# Fitting a minibinder to O-acetyl-ADP-ribose deacetylase

The surface of O-acetyl-ADP-ribose deacetylase covered by this 90-residue minibinder is mostly loops, including a glycine-rich stretch and a hydrophobic patch, with some helix alongside.

Target sequence: MNSILVEKKFQSGQSLQIAQGDIAAEEVDAIVNAANEYLAHGGGVAWAISNRGGPKIQEESDAWVREHGPVSHAHPAWTSGGLLPAKFVIHAVGPVWGDGGEDKKLSDAVTGSLRVADELKCETVSMPAISTGIFGFPRERAAGIIFKAVAAYFKKNANSGLKQVRVVLFDQATVDAFLNEWRK

Starting binder: MPKHLQYFEKFISKVIKLAKEKGATLKVKNGAWYFESENFYLFVGLGLKYVQVFYRDKDGKEWSALLPKLEYATEEDFEKLFEKIKELLN

The predicted pose of the binder on its target:
């Protein structure tokens, strides 16, 4: 089981949590995948999700890209969860550090993921530290943007059915960076 | 064809040859190369502005890299990336 490290509730009642563990093991309505724009789930978190979730996730991802083209930062795709405990996977594409506009692109990916989760009628959503792996987004900066985007989403979307957003982090360095930003 | 894509084509051709020599099967889809064998998994993804590499051995040890700013990538960038893959597959 993933370890819940910290939790806060917004005044509107939703919770934001940080956990350490494996996002593919999350028993939630949706998990967010740290995807690339062509939804080729070949490495990192995307590989872990696709490998554990079975071939349906990649098959549905391929169909999505065939129909809609590459996934933009602001408009994540989604698929079923396949064999995962989660019902859905929301495929969010965060920025590559150095490409410009990274703060806004990351914020858009988070906001877009929550919007898709609401459209899917999800109550619980778990997400990784989008872009902080090989895409190179500095961990503490990403944490601040993610926390602010989640808070802003609930402030702007009073009718959201979401009750819980969990950021699931794998490695200790990322955990430490997110906890440091959390305590500010 | 732009030089950086010529470099990529040479690079991926060498990776294909090496991985097959090491017993991998290859699946290619949508600008991505998936190599699987009993001993390793290797992924090479060609994005608009980068090349992504992911490696996992049979014990679960992983390595990954991103070659960013692909339009400006040099032949040496790809040579270094290939040498690392060669090291991993040996």
């Amino acid at each position: 089981m993933n370890s819940i490290l910290v939790e806060k509730k917004f005044q509107s009642g939703q919770s934001l949590q940080i956990a350490q563990g494996d996002i593919a093991a999350e028993e939630v309505d949706a998990i967010v995948n740290a995807a690339n724009e062509y939804l080729a789930h070949g490495g990192g978190v995307a590989w872990a999700i696709s490998n554990r979730g079975g071939p349906k996730i990649q098959e549905e991802s391929d169909a999505w890209v065939r129909e809609h083209g590459p996934v933009s930062h602001a408009h994540p795709a989604w698929t079923s969860g396949g064999l995962l405990p989660a019902k859905f996977v929301i495929h969010a594409v965060g920025p590559v550090w150095g490409d410009g506009g990274e703060d806004k692109k990351l914020s858009d990916a988070v906001t877009g993921s929550l919007r898709v989760a609401d459209e899917l009628k999800c109550e619980t959503v778990s997400m990784p530290a989008i872009s902080t792996g090989i895409f190179g987004f500095p961990r503490e900066r990403a944490a601040g943007i993610i926390f602010k985007a989640v808070a802003a989403y609930f402030k702007k979307n009073a009718n959201s059915g979401l009750k819980q957003v969990r950021v699931v982090l794998f490695d200790q360095a990322t955990v430490d960076a997110f906890l440091n930003e959390w305590r500010k | 064809m732009p030089k950086h894509l010529q470099y990529f084509e040479k690079f991926i051709s060498k990776v294909i040859k090496l991985a097959k020599e090491k017993g991998a099967t290859l699946k290619v889809k949508n600008g991505a190369w998936y190599f699987e064998s009993e001993n390793f998994y290797l992924f090479v993804g060609l994005g608009l502005k980068y090349v992504q590499v992911f490696y996992r051995d049979k014990d679960g040890k992983e390595w990954s890299a991103l070659l960013p700013k692909l339009e400006y990538a040099t032949e040496e960038d790809f040579e270094k990336l290939f040498e690392k893959i060669k090291e991993l597959l040996n």

Every binding effect here is a prediction, drawn from structures that are computed rather than measured. Each round makes one replacement in the template, the best binder so far.

## Round 1

Problem: Sort G to R at position 31 by predicted binding: stronger, weaker or unchanged.

Solution: Stronger. The loop glycine has no steady target contact, whereas arginine lies against target Y38. Binder L48 also gains contact with target E37 and Y38, so the benefit may be partly indirect. R31 enters the template.

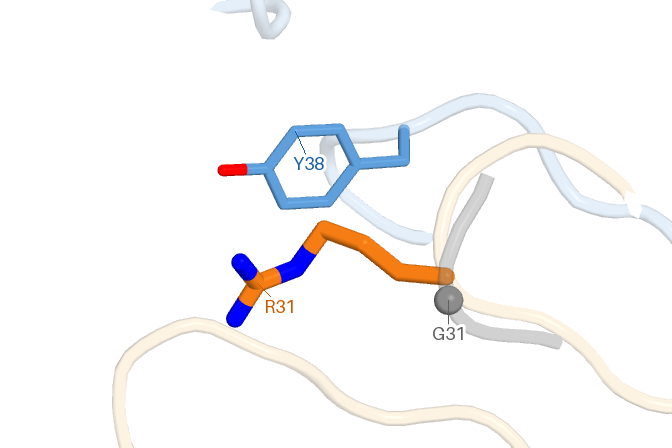
G to R at position 31, with the old side chain gray, the new one orange and target Y38 blue. The close-ups each come from a single predicted structure, whose polar contacts are dashed; the text counts only contacts that most of the models share.

## Round 2

Problem: Is predicted binding lost with E to K at position 71?

Solution: No, it's preserved. Neither side chain keeps contact with the target from this loop, which probably explains why reversing the charge matters little. The template keeps E71.

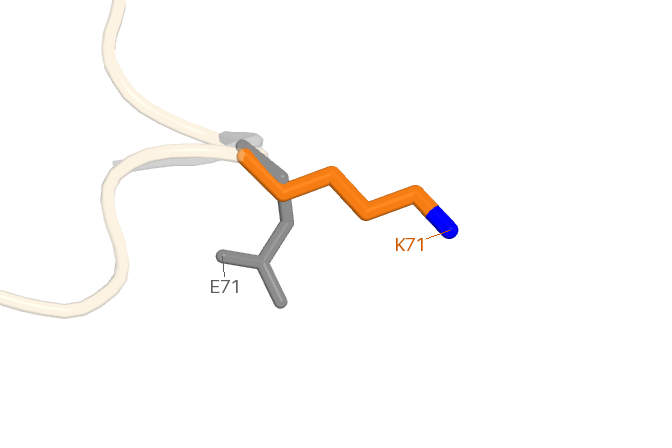
E to K at position 71, with no target residue near enough to draw.

## Round 3

Problem: Characterise the predicted outcome of Y to E at position 34.

Solution: Impaired binding. This strand 2 tyrosine only grazes target A40, H41, G42 and Q58, and glutamate makes no lasting contact. Despite new contacts elsewhere, binder Y41 loses its hydrogen bond to the target's G42 backbone and its packing against G42 and W47. Binder Y34 may help position Y41, and it stays.

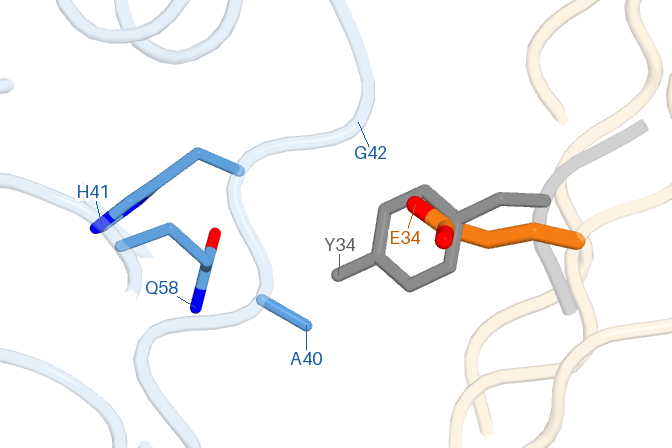
Y to E at position 34, with target A40, H41, G42 and Q58.

## Round 4

Problem: Where does K to G at position 29 land relative to the template in predicted binding?

Solution: Above it. Lysine on strand 1 touches target D62 and forms a salt bridge with it, while glycine has no steady contact. The contacts do not explain the gain. G29 is carried forward.

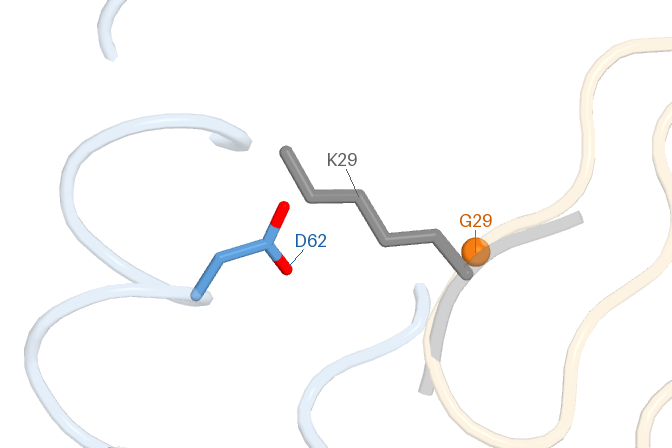
K to G at position 29, with target D62.

## Round 5

Problem: Would you expect L to V at position 66 to stand ahead of, behind or level with the template?

Solution: Behind it in predicted binding. From strand 5, leucine reaches target V96, I134 and F135. Valine keeps only V96, and is probably too short to cover this hydrophobic patch. Binder S64 picks up target I134 without making up the loss. L66 stays.

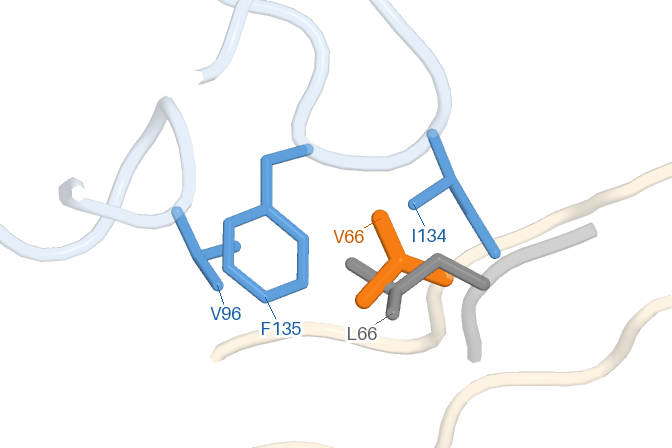
L to V at position 66, with target V96, I134 and F135.

## Round 6

Problem: Sort G to F at position 45 by predicted binding: stronger, weaker or unchanged.

Solution: Stronger. Glycine on strand 3 has no lasting contact, while phenylalanine nestles against target N36, E37, Y38 and A40. The added packing seems to outweigh losing binder Q52's hydrogen bond to target N36 and binder F54's contact with target G42. F45 joins the template.

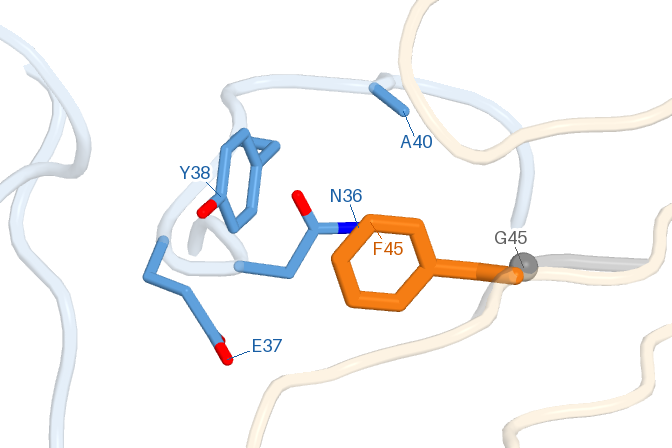
G to F at position 45, with target N36, E37, Y38 and A40.

## Round 7

Problem: Is predicted binding lost with A to L at position 65?

Solution: No, it's preserved. On strand 5, both alanine and leucine merely brush target I134, so the extra hydrophobic bulk apparently finds little to cover. The template keeps A65.

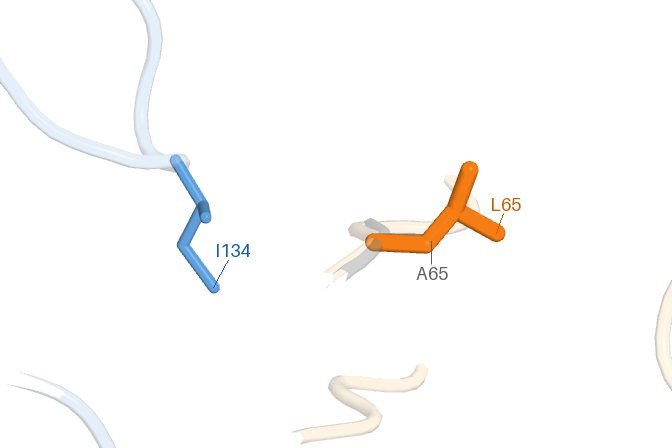
A to L at position 65, with target I134.

## Round 8

Problem: Characterise the predicted outcome of S to E at position 64.

Solution: Unchanged binding. Serine on strand 5 skims target I134, and the longer glutamate rests against it. A charged group is a poor partner for isoleucine, which may limit any benefit. S64 stays.

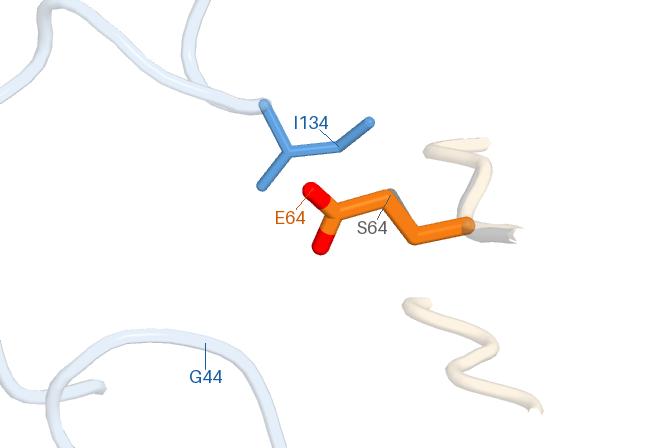
S to E at position 64, with target G44 and I134.

## Round 9

Problem: Where does Q to F at position 52 land relative to the template in computed binding?

Solution: On par. Glutamine on strand 4 now only grazes target N36, G43 and I134, whereas phenylalanine sits against the last two. However, binder Y50 loses its packing with target E37, and binder K49 nears the like-charged target K105. These effects may cancel. Q52 is retained.

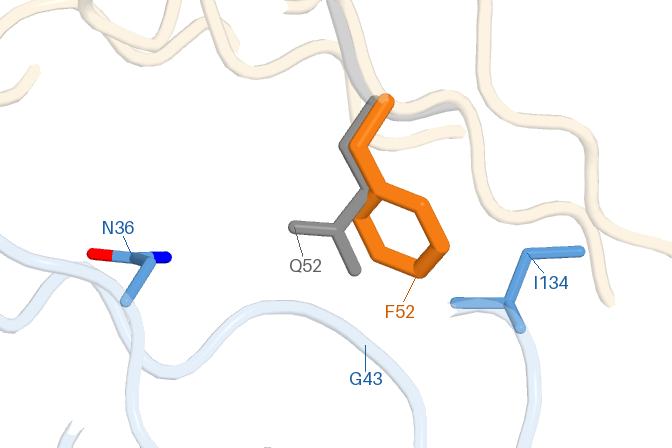
Q to F at position 52, with target N36, G43 and I134.

## Round 10

Problem: Would you expect R to L at position 56 to stand ahead of, behind or level with the template?

Solution: Level with it in predicted binding. Both side chains lean on target W47 from strand 4, suggesting that this contact does not need a positive charge. The template keeps R56.

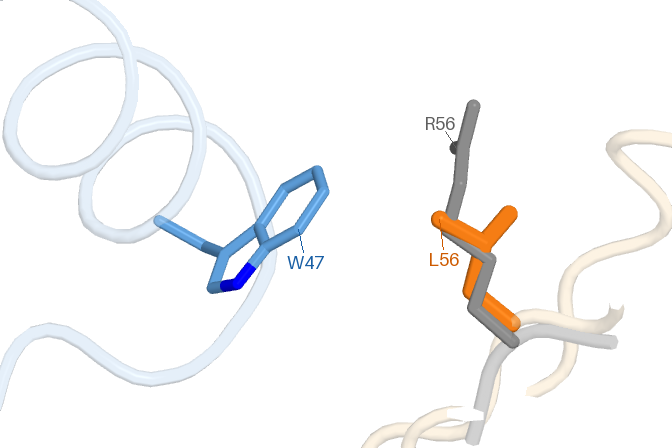
R to L at position 56, with target W47.

## Round 11

Problem: Sort F to L at position 43 by predicted binding: stronger, weaker or unchanged.

Solution: Much weaker. Phenylalanine on strand 3 covers target A40 and G42, but leucine keeps only G42. Binder Y41 also loses its hydrogen bond to the target backbone. Binder Q52 and F54 regain the contacts lost in round 6, without rescuing the design. The flat ring probably fits this glycine-rich loop better. F43 stays.

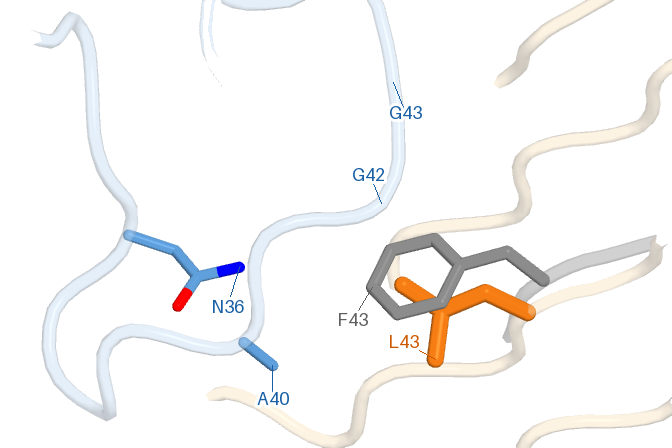
F to L at position 43, with target N36, A40, G42 and G43.

## Round 12

Problem: Is predicted binding lost with F to I at position 43?

Solution: Yes, it declines sharply. Like leucine, isoleucine holds target G42 but gives up A40, with the same gains and losses elsewhere. Both replacements are hydrophobic, so the ring's size and shape appear to be what matters. The template keeps F43.

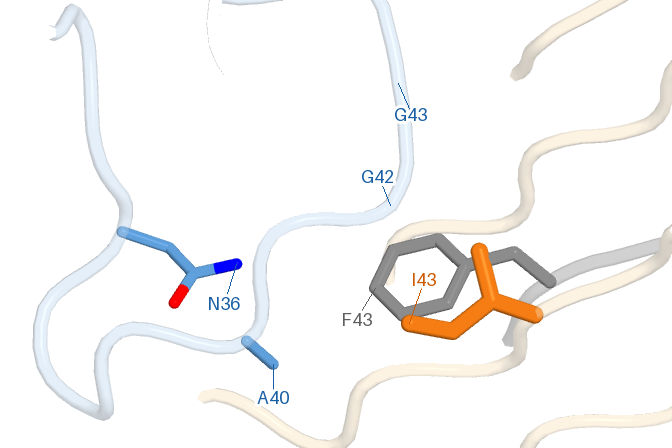
F to I at position 43, with target N36, A40, G42 and G43.

## Round 13

Problem: Characterise the predicted outcome of L to F at position 48.

Solution: Unchanged binding. Either loop residue lies against target E37 and Y38 and hydrogen-bonds to E37 through its own backbone. Phenylalanine also reaches target P70, with no evident benefit. L48 stays.

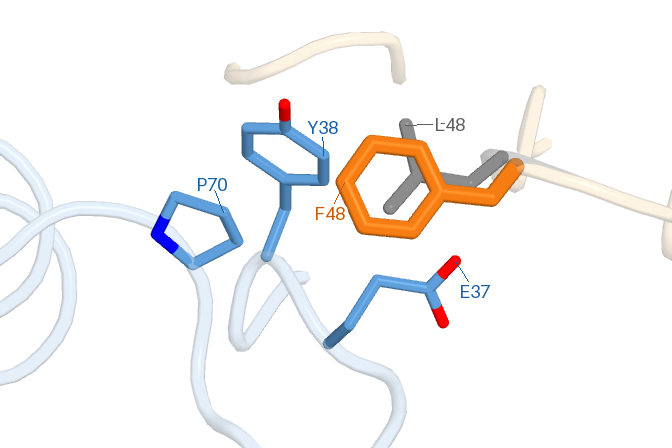
L to F at position 48, with target E37, Y38 and P70.

## Round 14

Problem: Where does K to E at position 69 land relative to the template in modelled binding?

Solution: On par. The loop lysine just brushes target G98 and glutamate has no steady contact, so the position seems peripheral. K69 is retained.

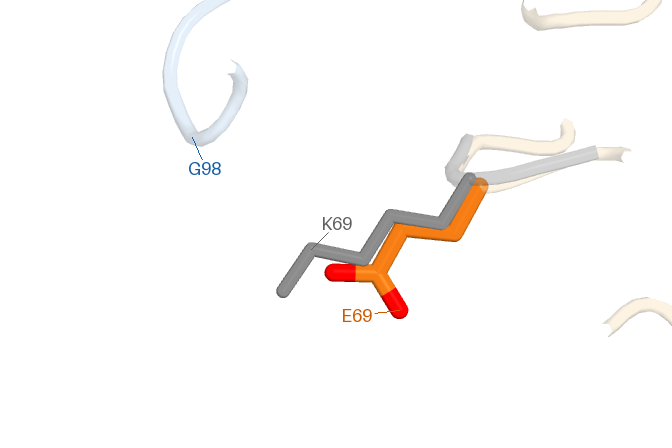
K to E at position 69, with target G98.

## Round 15

Problem: Would you expect N to F at position 30 to stand ahead of, behind or level with the template?

Solution: Level with it in predicted binding. The loop asparagine skims target Y38, A40 and V65, while phenylalanine settles against Y38. Binder R31, F45 and L48 already meet that tyrosine, perhaps leaving little to gain. N30 stays.

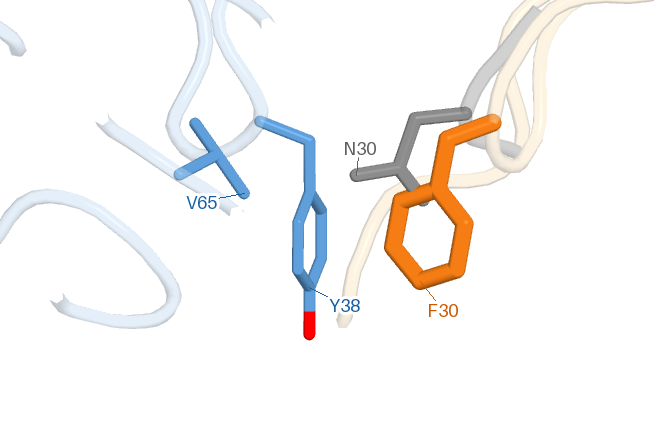
N to F at position 30, with target Y38 and V65.

## What this target wants

The best design carries G29, R31 and F45. It is predicted to bind far better than the start, with a confidently modelled interface.

Final binder: MPKHLQYFEKFISKVIKLAKEKGATLKVGNRAWYFESENFYLFVFLGLKYVQVFYRDKDGKEWSALLPKLEYATEEDFEKLFEKIKELLN

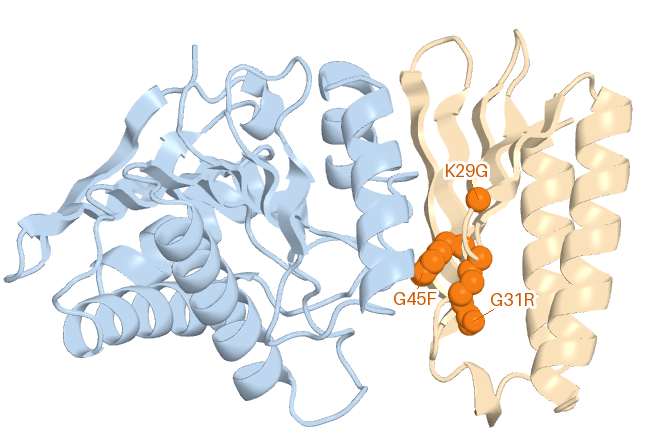
The final complex, with the target pale blue, the binder pale orange and side chains that differ from the start as orange spheres.

The predictions favor aromatic rings along the target's N36 to G42 loop: binder F43, F45 and Y41, the last hydrogen-bonding to the target backbone, perhaps with support from binder Y34. They also favor arginine at binder position 31 against target Y38, leucine at 66 across target V96, I134 and F135, and, for unclear reasons, glycine over lysine at 29.

Binder L48, Y50, F54 and R56 complete the interface. Position 48 tolerates phenylalanine and 56 tolerates leucine, while 41, 50 and 54 are untested.

Extra bulk at binder positions 30, 52, 64 or 65 brings no predicted gain, nor does reversing the charge at 69 or 71. The predictions argue against glutamate at 34, shortening L66 to valine and, above all, trading the F43 ring for a branched aliphatic side chain.